# Minibinder mutations at the surface of a GntR family regulator

The target is a GntR family transcriptional regulator from Bacillota, possibly one domain of the full protein.

Target sequence: MYQLDLHSRAPIYQQLKEKILRLIMAGAIGPGDPLPSVRVMARELGINPNTVAKAYQDLEKSGLIYSVAGKGSFISGEETLDRQVAVSVLDHLREAIREARSSGVDRQTALILIDEVYKEGNAQ

The site spans two helices and neighboring loops, where hydrophobic side chains lie among charged ones. A 66-residue minibinder faces it with its second and third helices.

Starting binder: MDREERIFERELERILRAIRRGEIDWRELYYEYLRFAFLSDDDELAARWYRIAKALLRIIERRERR

Modelled complex:
């Protein structure tokens, strides 16, 4: 199955976290919406429940979701959600910059690339 | 029409036929769209399918309300 790629270098729990984040960014899952239970998600995706629980745990630690005892897991409120989505995006950027530096990309080359990316949004 | 759009429209038509016949398993339909959303590699279609799953969940919750 290509959507949760067992051949990917990313662990399956990270792939699930990224999928949930992408659905949040697309507006399909919004503030206060319930997530499927760990049991339902694991069964329907054909993955280990502990893997789903790990993903939900990480999302809760990052503030993207919260849990209510006896009720399940829910997407955080609008202000918290917007902030934590931004934090998650910035964390991904930071890691990409670390990888570029480790691969020999110097600071000036990285800054030029940043300028080029921002110029694409202003091109006429 | 790309492959995933053809699949989406085929599933919508199946749902409409089941509604007309009164043969809807709302919970199984919710699970189907949940799978479509999370197993799709097209983020735009995944979002569309999750919106359907969310609507189905609301129907299920209304029908199970005491």

All structures and binding outcomes here are computed, and none is measured. Each candidate carries mutations in the binder and is compared with the parent sequence, the best design up to that point.

## Phe30, Pro37 and His38

With phenylalanine in place of Tyr30, proline in place of Ala37 and histidine in place of Phe38, predicted binding comes out far weaker than for the parent sequence. In the parent's second helix, Tyr30 grazes target Pro36, the Ala37 backbone hydrogen-bonds to target Lys19, and Phe38 nestles among target Leu16, Lys19, Ile20, Leu23, Met41 and Leu45. The candidate cannot be placed reliably. Proline may distort the helix and histidine may be too polar for that pocket, but their effects cannot be separated.

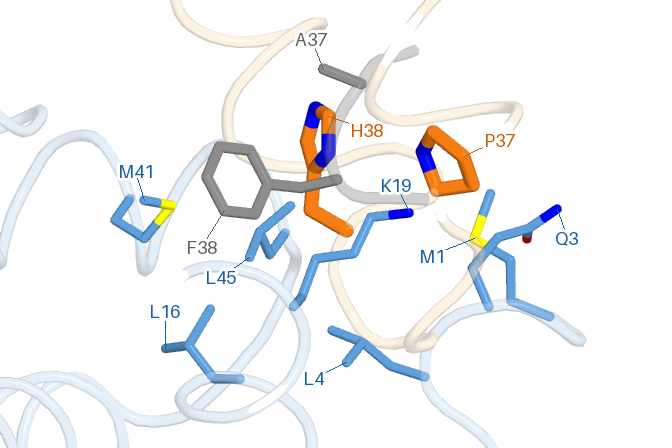
Histidine in place of Phe38 and proline in place of Ala37, overlaid on the parent's pose near target Leu16, Lys19 and Met41, with old side chains gray, new ones orange and target residues blue. Only one of the repeated predictions is pictured each time, with dashes for its possible hydrogen bonds; only those that persist from model to model count as bonds in the text.

## Phe50, Gln51 and Tyr54

Once phenylalanine is in place of Tyr50, glutamine in place of Arg51 and tyrosine in place of Lys54, the modelled interaction is undermined. The original third-helix residues cover target Leu23, Ala28 and Ile29, hydrogen-bond to the backbone of target Ala26 and Ala28, and form a salt bridge from Lys54 to target Asp33. No dependable pose emerges; losing that charge pair is one possible cause.

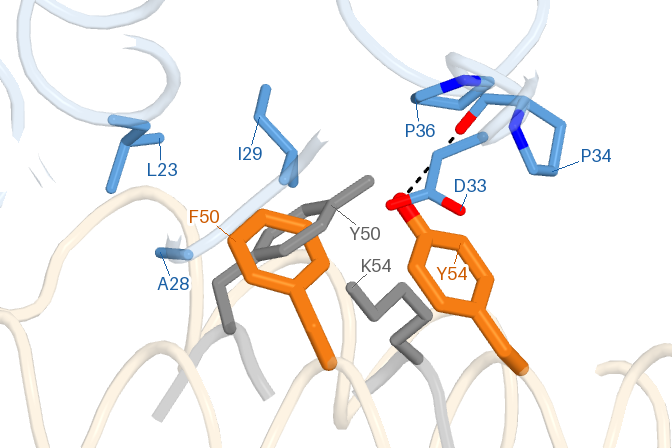
Phenylalanine in place of Tyr50 and tyrosine in place of Lys54, near target Leu23, Ala28, Ile29 and Asp33.

## His38, Tyr40 and Trp51

The next candidate has histidine in place of Phe38, tyrosine in place of Ser40 and tryptophan in place of Arg51, and is predicted to be a far looser binder. Its placement is uncertain. It alters the pocket residue, the loop residue whose backbone bonds to target Lys19, and the arginine beside target Ala26. Histidine 38 is again a suspect, though either bulky ring could contribute.

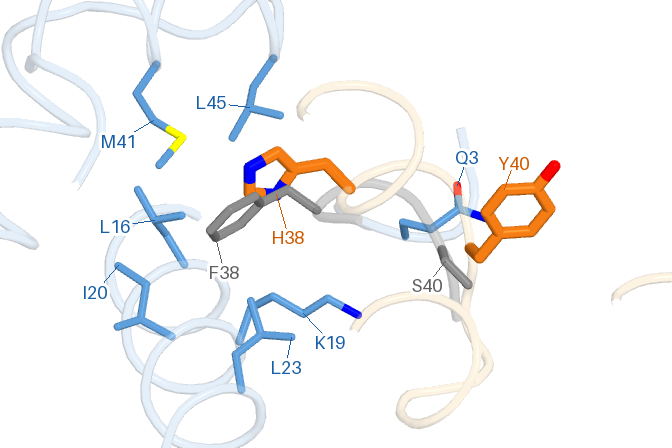
Histidine in place of Phe38 and tyrosine in place of Ser40, overlaid on the parent's pose near target Lys19, Leu23 and Leu45.

## Val37

The expected effect of valine in place of Ala37 is weaker binding, and the pose becomes unreliable. Valine could in principle keep alanine's backbone bond to target Lys19, so its branched side chain may instead crowd the interface or strain the helix.

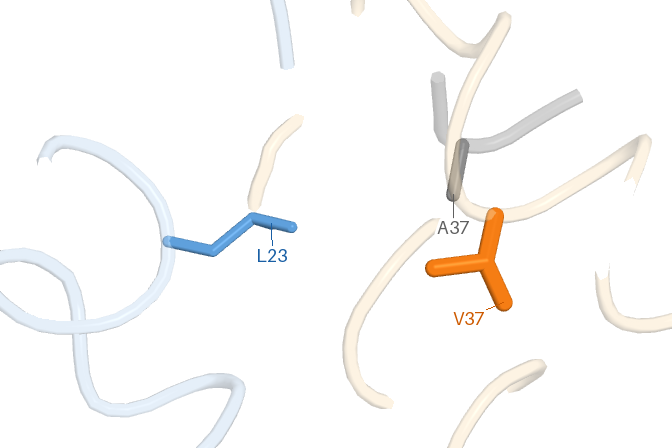
Valine in place of Ala37, near target Leu23.

## Glu38

The computed affinity of the variant with glutamate in place of Phe38 comes out far behind the parent's. No credible pose remains. Exchanging a well-packed ring for a carboxylate, which is costly to bury, probably leaves the target's hydrophobic pocket unsatisfied.

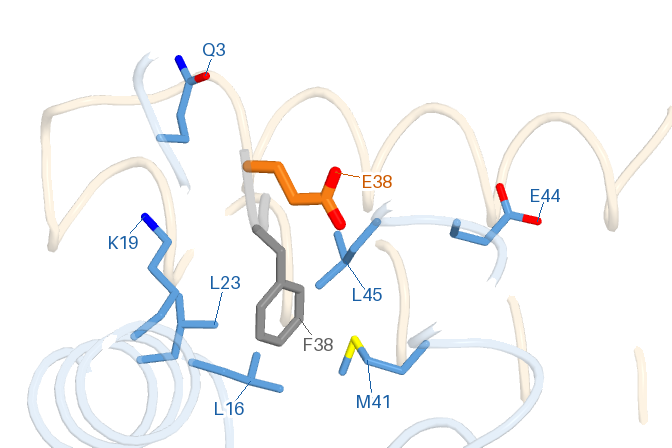
Glutamate in place of Phe38, overlaid on the parent's pose near target Leu16, Lys19, Met41 and Leu45.

## Ile50

For predicted binding, isoleucine in place of Tyr50 is detrimental. The tyrosine lies across target Leu23, Ala28 and Ile29, whereas the candidate has no settled pose. Isoleucine is hydrophobic but may lack the reach and flat face to cover this patch. The starting design remains the parent.

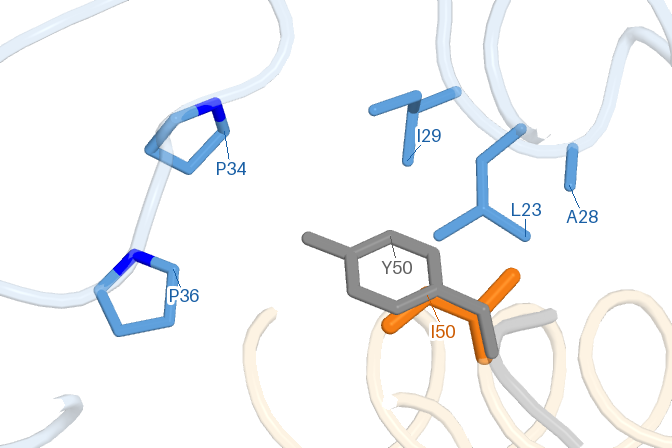
Isoleucine in place of Tyr50, near target Leu23, Ala28 and Ile29.

## Ser46

With serine in place of Ala46, modelled binding comes out stronger. This third-helix alanine only brushes target Lys19 and Leu23, while serine hydrogen-bonds to the lysine. Although the Ala37 backbone bond is lost, the small hydroxyl apparently gives target Lys19 a useful partner without crowding. This candidate becomes the parent.

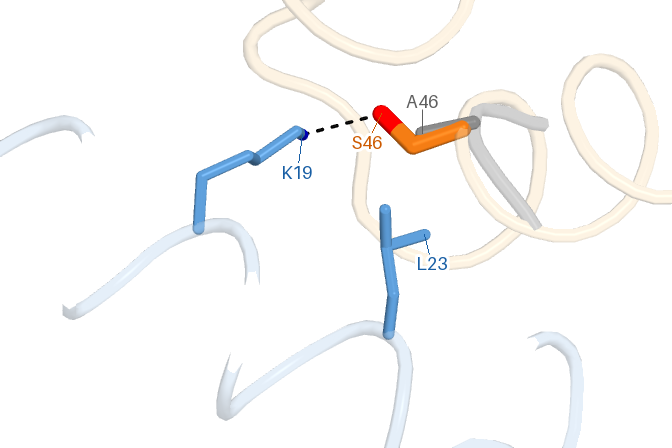
Serine in place of Ala46, near target Lys19 and Leu23.

## Arg9, Leu32 and Gln39

Once arginine is in place of Glu9, leucine in place of Glu32 and glutamine in place of Leu39, the predicted interaction is strengthened. Binder positions 9 and 32 make no persistent contact before or after. Leu39 rests against target Tyr2, Gln3, Leu4 and Leu45, whereas Gln39 only skims target Gln3, Glu44 and Leu45. Target Lys19 regains its bond to binder Ala37 but loses a salt bridge with binder Asp43. The contacts do not explain the gain, and all three mutations are carried forward together.

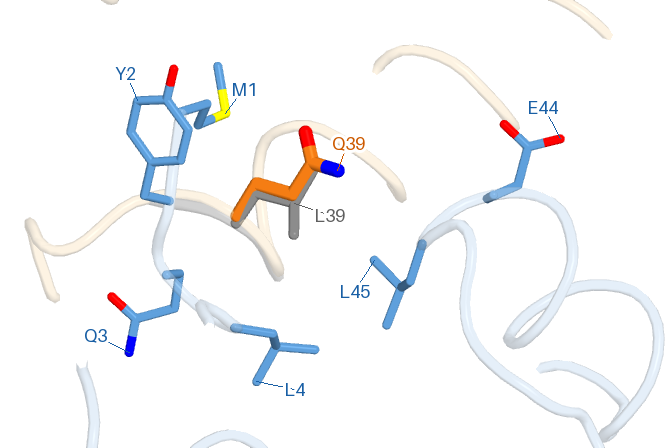
Glutamine in place of Leu39, near target Tyr2, Gln3, Leu4 and Leu45.

## Tyr36

Tyrosine in place of Phe36 yields a binder predicted to be looser than the parent. Neither second-helix ring steadily touches the target, and binder Asp43 gains packing against target Arg22, so the contacts leave the decline unexplained.

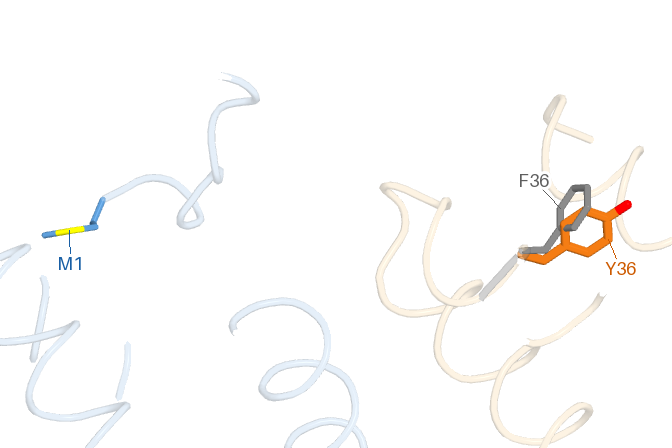
Tyrosine in place of Phe36, near target Met1.

## Ala40 and Ala46

The expected effect of alanine in place of both Ser40 and Ser46 is much weaker binding. Ala40 keeps the backbone bond to target Lys19, but Ala46 loses the side-chain bond to it. Undoing the earlier gain probably contributes, and Ser40 may also help to shape the binder's loop.

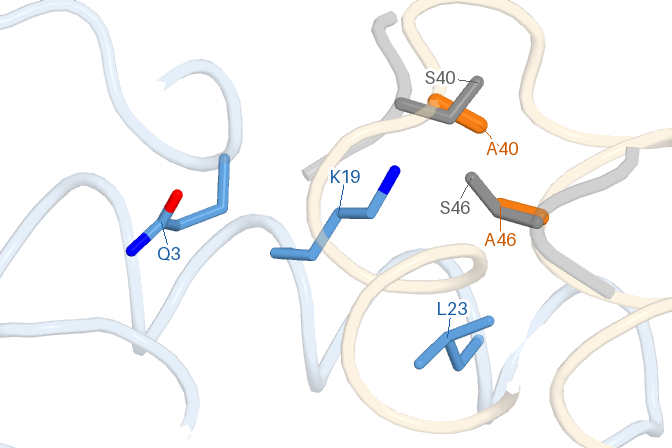
Alanine in place of Ser40 and Ser46, near target Gln3, Lys19 and Leu23.

## Glu27

The modelled affinity of the variant with glutamate in place of Arg27 comes out about even with the parent's. This second-helix position has no lasting target contact with either charge, which probably explains the tolerance. The parent keeps arginine.

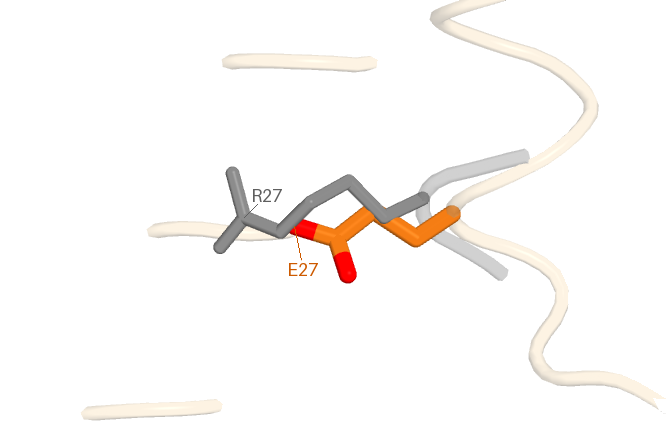
Glutamate in place of Arg27, with no target residue near enough to draw.

## Ile34 and Lys51

Together, isoleucine in place of Leu34 and lysine in place of Arg51 are detrimental to predicted binding. Ile34 keeps leucine's contact with target Pro36 and adds target Glu44, but Lys51 loses arginine's hold on target Ala26 and Ala28. Binder Phe38 also trades target Leu16 and Ile20 for Pro36, suggesting a poorer seat in the pocket. Neither mutation is kept.

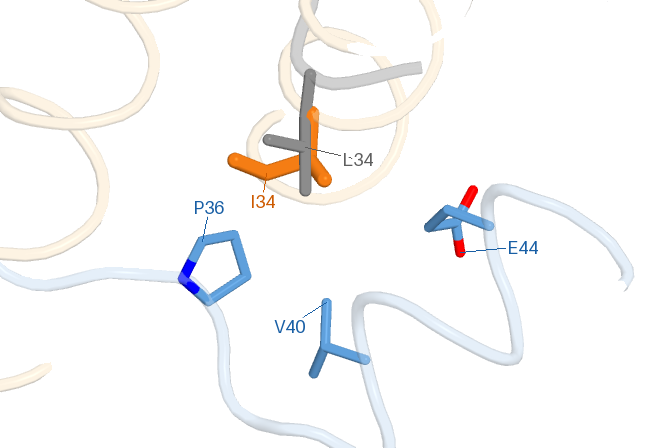
Isoleucine in place of Leu34, near target Pro36, Val40 and Glu44.

## Ala29 and Lys51

With alanine in place of Leu29 and lysine in place of Arg51, computed binding comes out stronger. Position 29, in the second helix, has no steady contact either way. Lys51 here packs against target Ala28 but lacks the bond to target Ala26, which thus appears dispensable. Binder Asp43 gains packing on target Arg22, and the Ala37 backbone bond disappears. The source of the gain is unclear, and both mutations enter the parent.

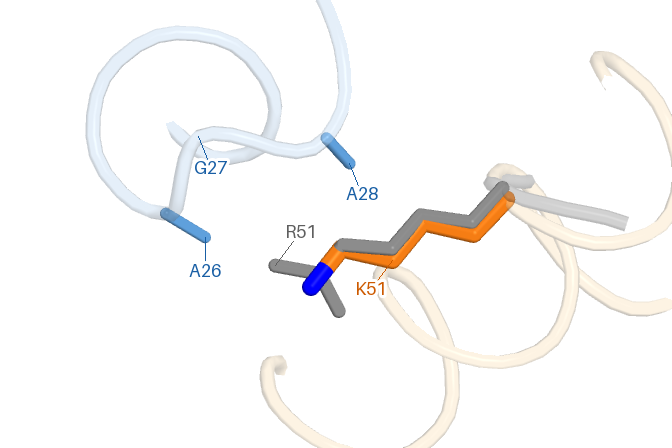
Lysine in place of Arg51, near target Ala26, Gly27 and Ala28.

## Gly31 and Ile34

Once glycine is in place of Tyr31 and isoleucine in place of Leu34, the modelled interaction is severely undermined. Tyr31, in the second helix, lies against target Val40, Arg43 and Glu44 and hydrogen-bonds to the arginine; glycine scarcely reaches the glutamate. Ile34 still meets target Pro36. New contacts from binder Tyr50 and Lys54 apparently cannot offset the missing ring, and glycine may also loosen the helix.

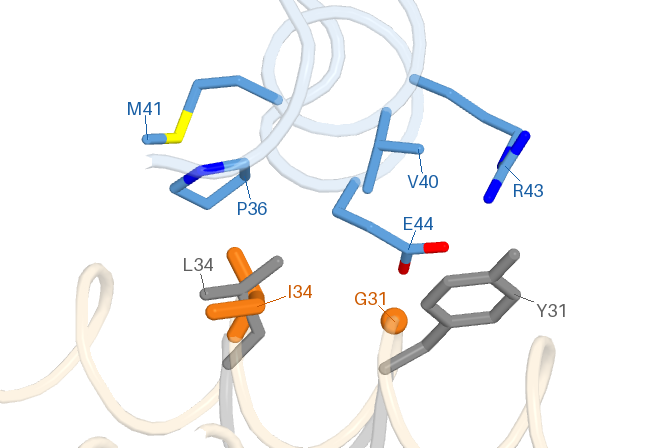
Glycine in place of Tyr31 and isoleucine in place of Leu34, near target Pro36, Val40, Arg43 and Glu44.

## Phe31

Phenylalanine in place of Tyr31 gives a binder predicted to be about as tight as the parent. The ring still covers target Val40, Arg43 and Glu44 without the hydrogen bond, suggesting that packing matters more than the hydroxyl. Tyrosine is retained.

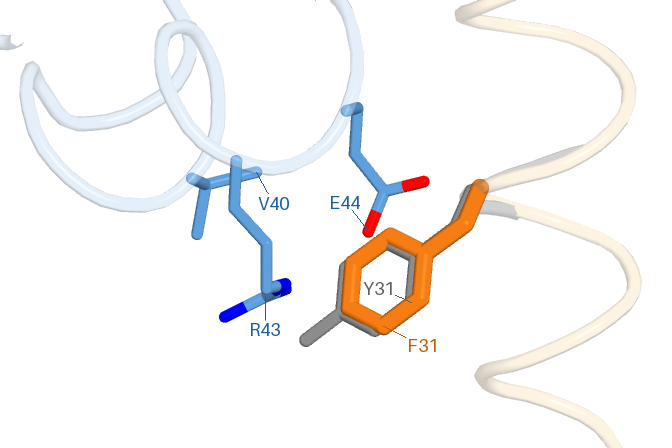
Phenylalanine in place of Tyr31, near target Val40, Arg43 and Glu44.

## Ile34

The expected effect of isoleucine in place of Leu34 alone is weaker binding. Contact with target Pro36 persists and binder Tyr50 gains a bond to the target Pro34 backbone, so contacts do not account for the loss. Branching near the backbone may suit this helix poorly, which would fit both earlier Ile34 candidates.

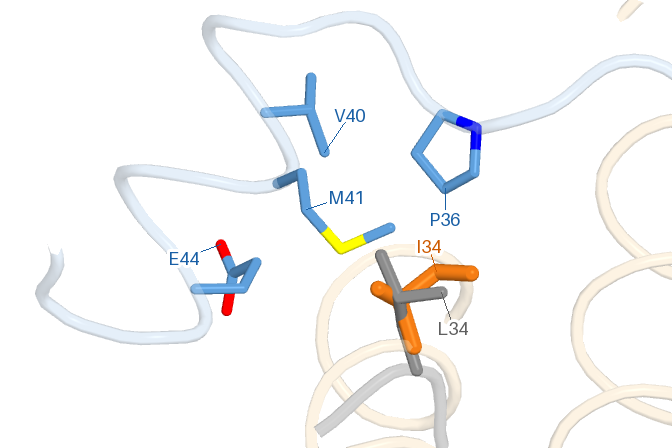
Isoleucine in place of Leu34, near target Pro36, Val40 and Met41.

## Arg30 and Gly31

The predicted affinity of the variant with arginine in place of Tyr30 and glycine in place of Tyr31 comes out far behind the parent's. Arg30 exchanges a glancing contact with target Pro36 for a salt bridge with target Glu44, but approaches the like-charged target Arg43. The pose shifts, and binder Arg35 loses its own salt bridge to that glutamate. Both Gly31 candidates fare very poorly, implicating the missing ring, though neither isolates it.

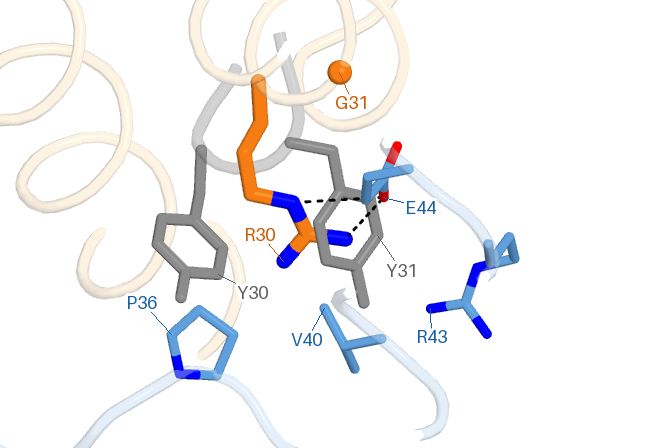
Arginine in place of Tyr30 and glycine in place of Tyr31, near target Pro36, Val40, Arg43 and Glu44.

## What the predictions favor

The best design carries Arg9, Ala29, Leu32, Gln39, Ser46 and Lys51. Its interface is confidently modelled, and it is predicted to bind far better than the starting design.

Final binder: MDREERIFRRELERILRAIRRGEIDWREAYYLYLRFAFQSDDDELSARWYKIAKALLRIIERRERR

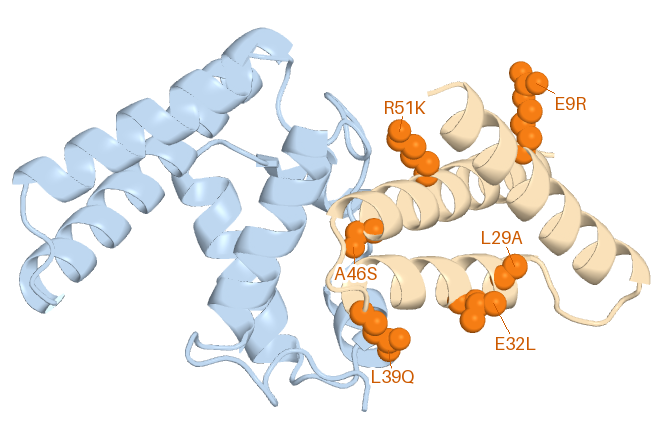
The final complex, with the target pale blue, the binder pale orange and side chains that differ from the start as orange spheres.

The predictions favor three aromatic anchors on the binder: phenylalanine at 38 in the pocket around target Leu16, Ile20 and Met41, tyrosine at 50 over target Leu23, Ala28 and Ile29, and tyrosine or phenylalanine at 31 against target Val40, Arg43 and Glu44. Leucine suits position 34, beside target Pro36. Target Lys19 is well served by the hydroxyl of binder Ser46 and the backbone of binder Ser40. Binder Arg35, Asp43 and Lys54 pair with target Glu44, Arg22 and Asp33, respectively, although none is tested alone.

The predictions disfavor polar or charged residues at binder position 38, glycine at 31, isoleucine at 34 or 50, valine at 37 and tyrosine at 36.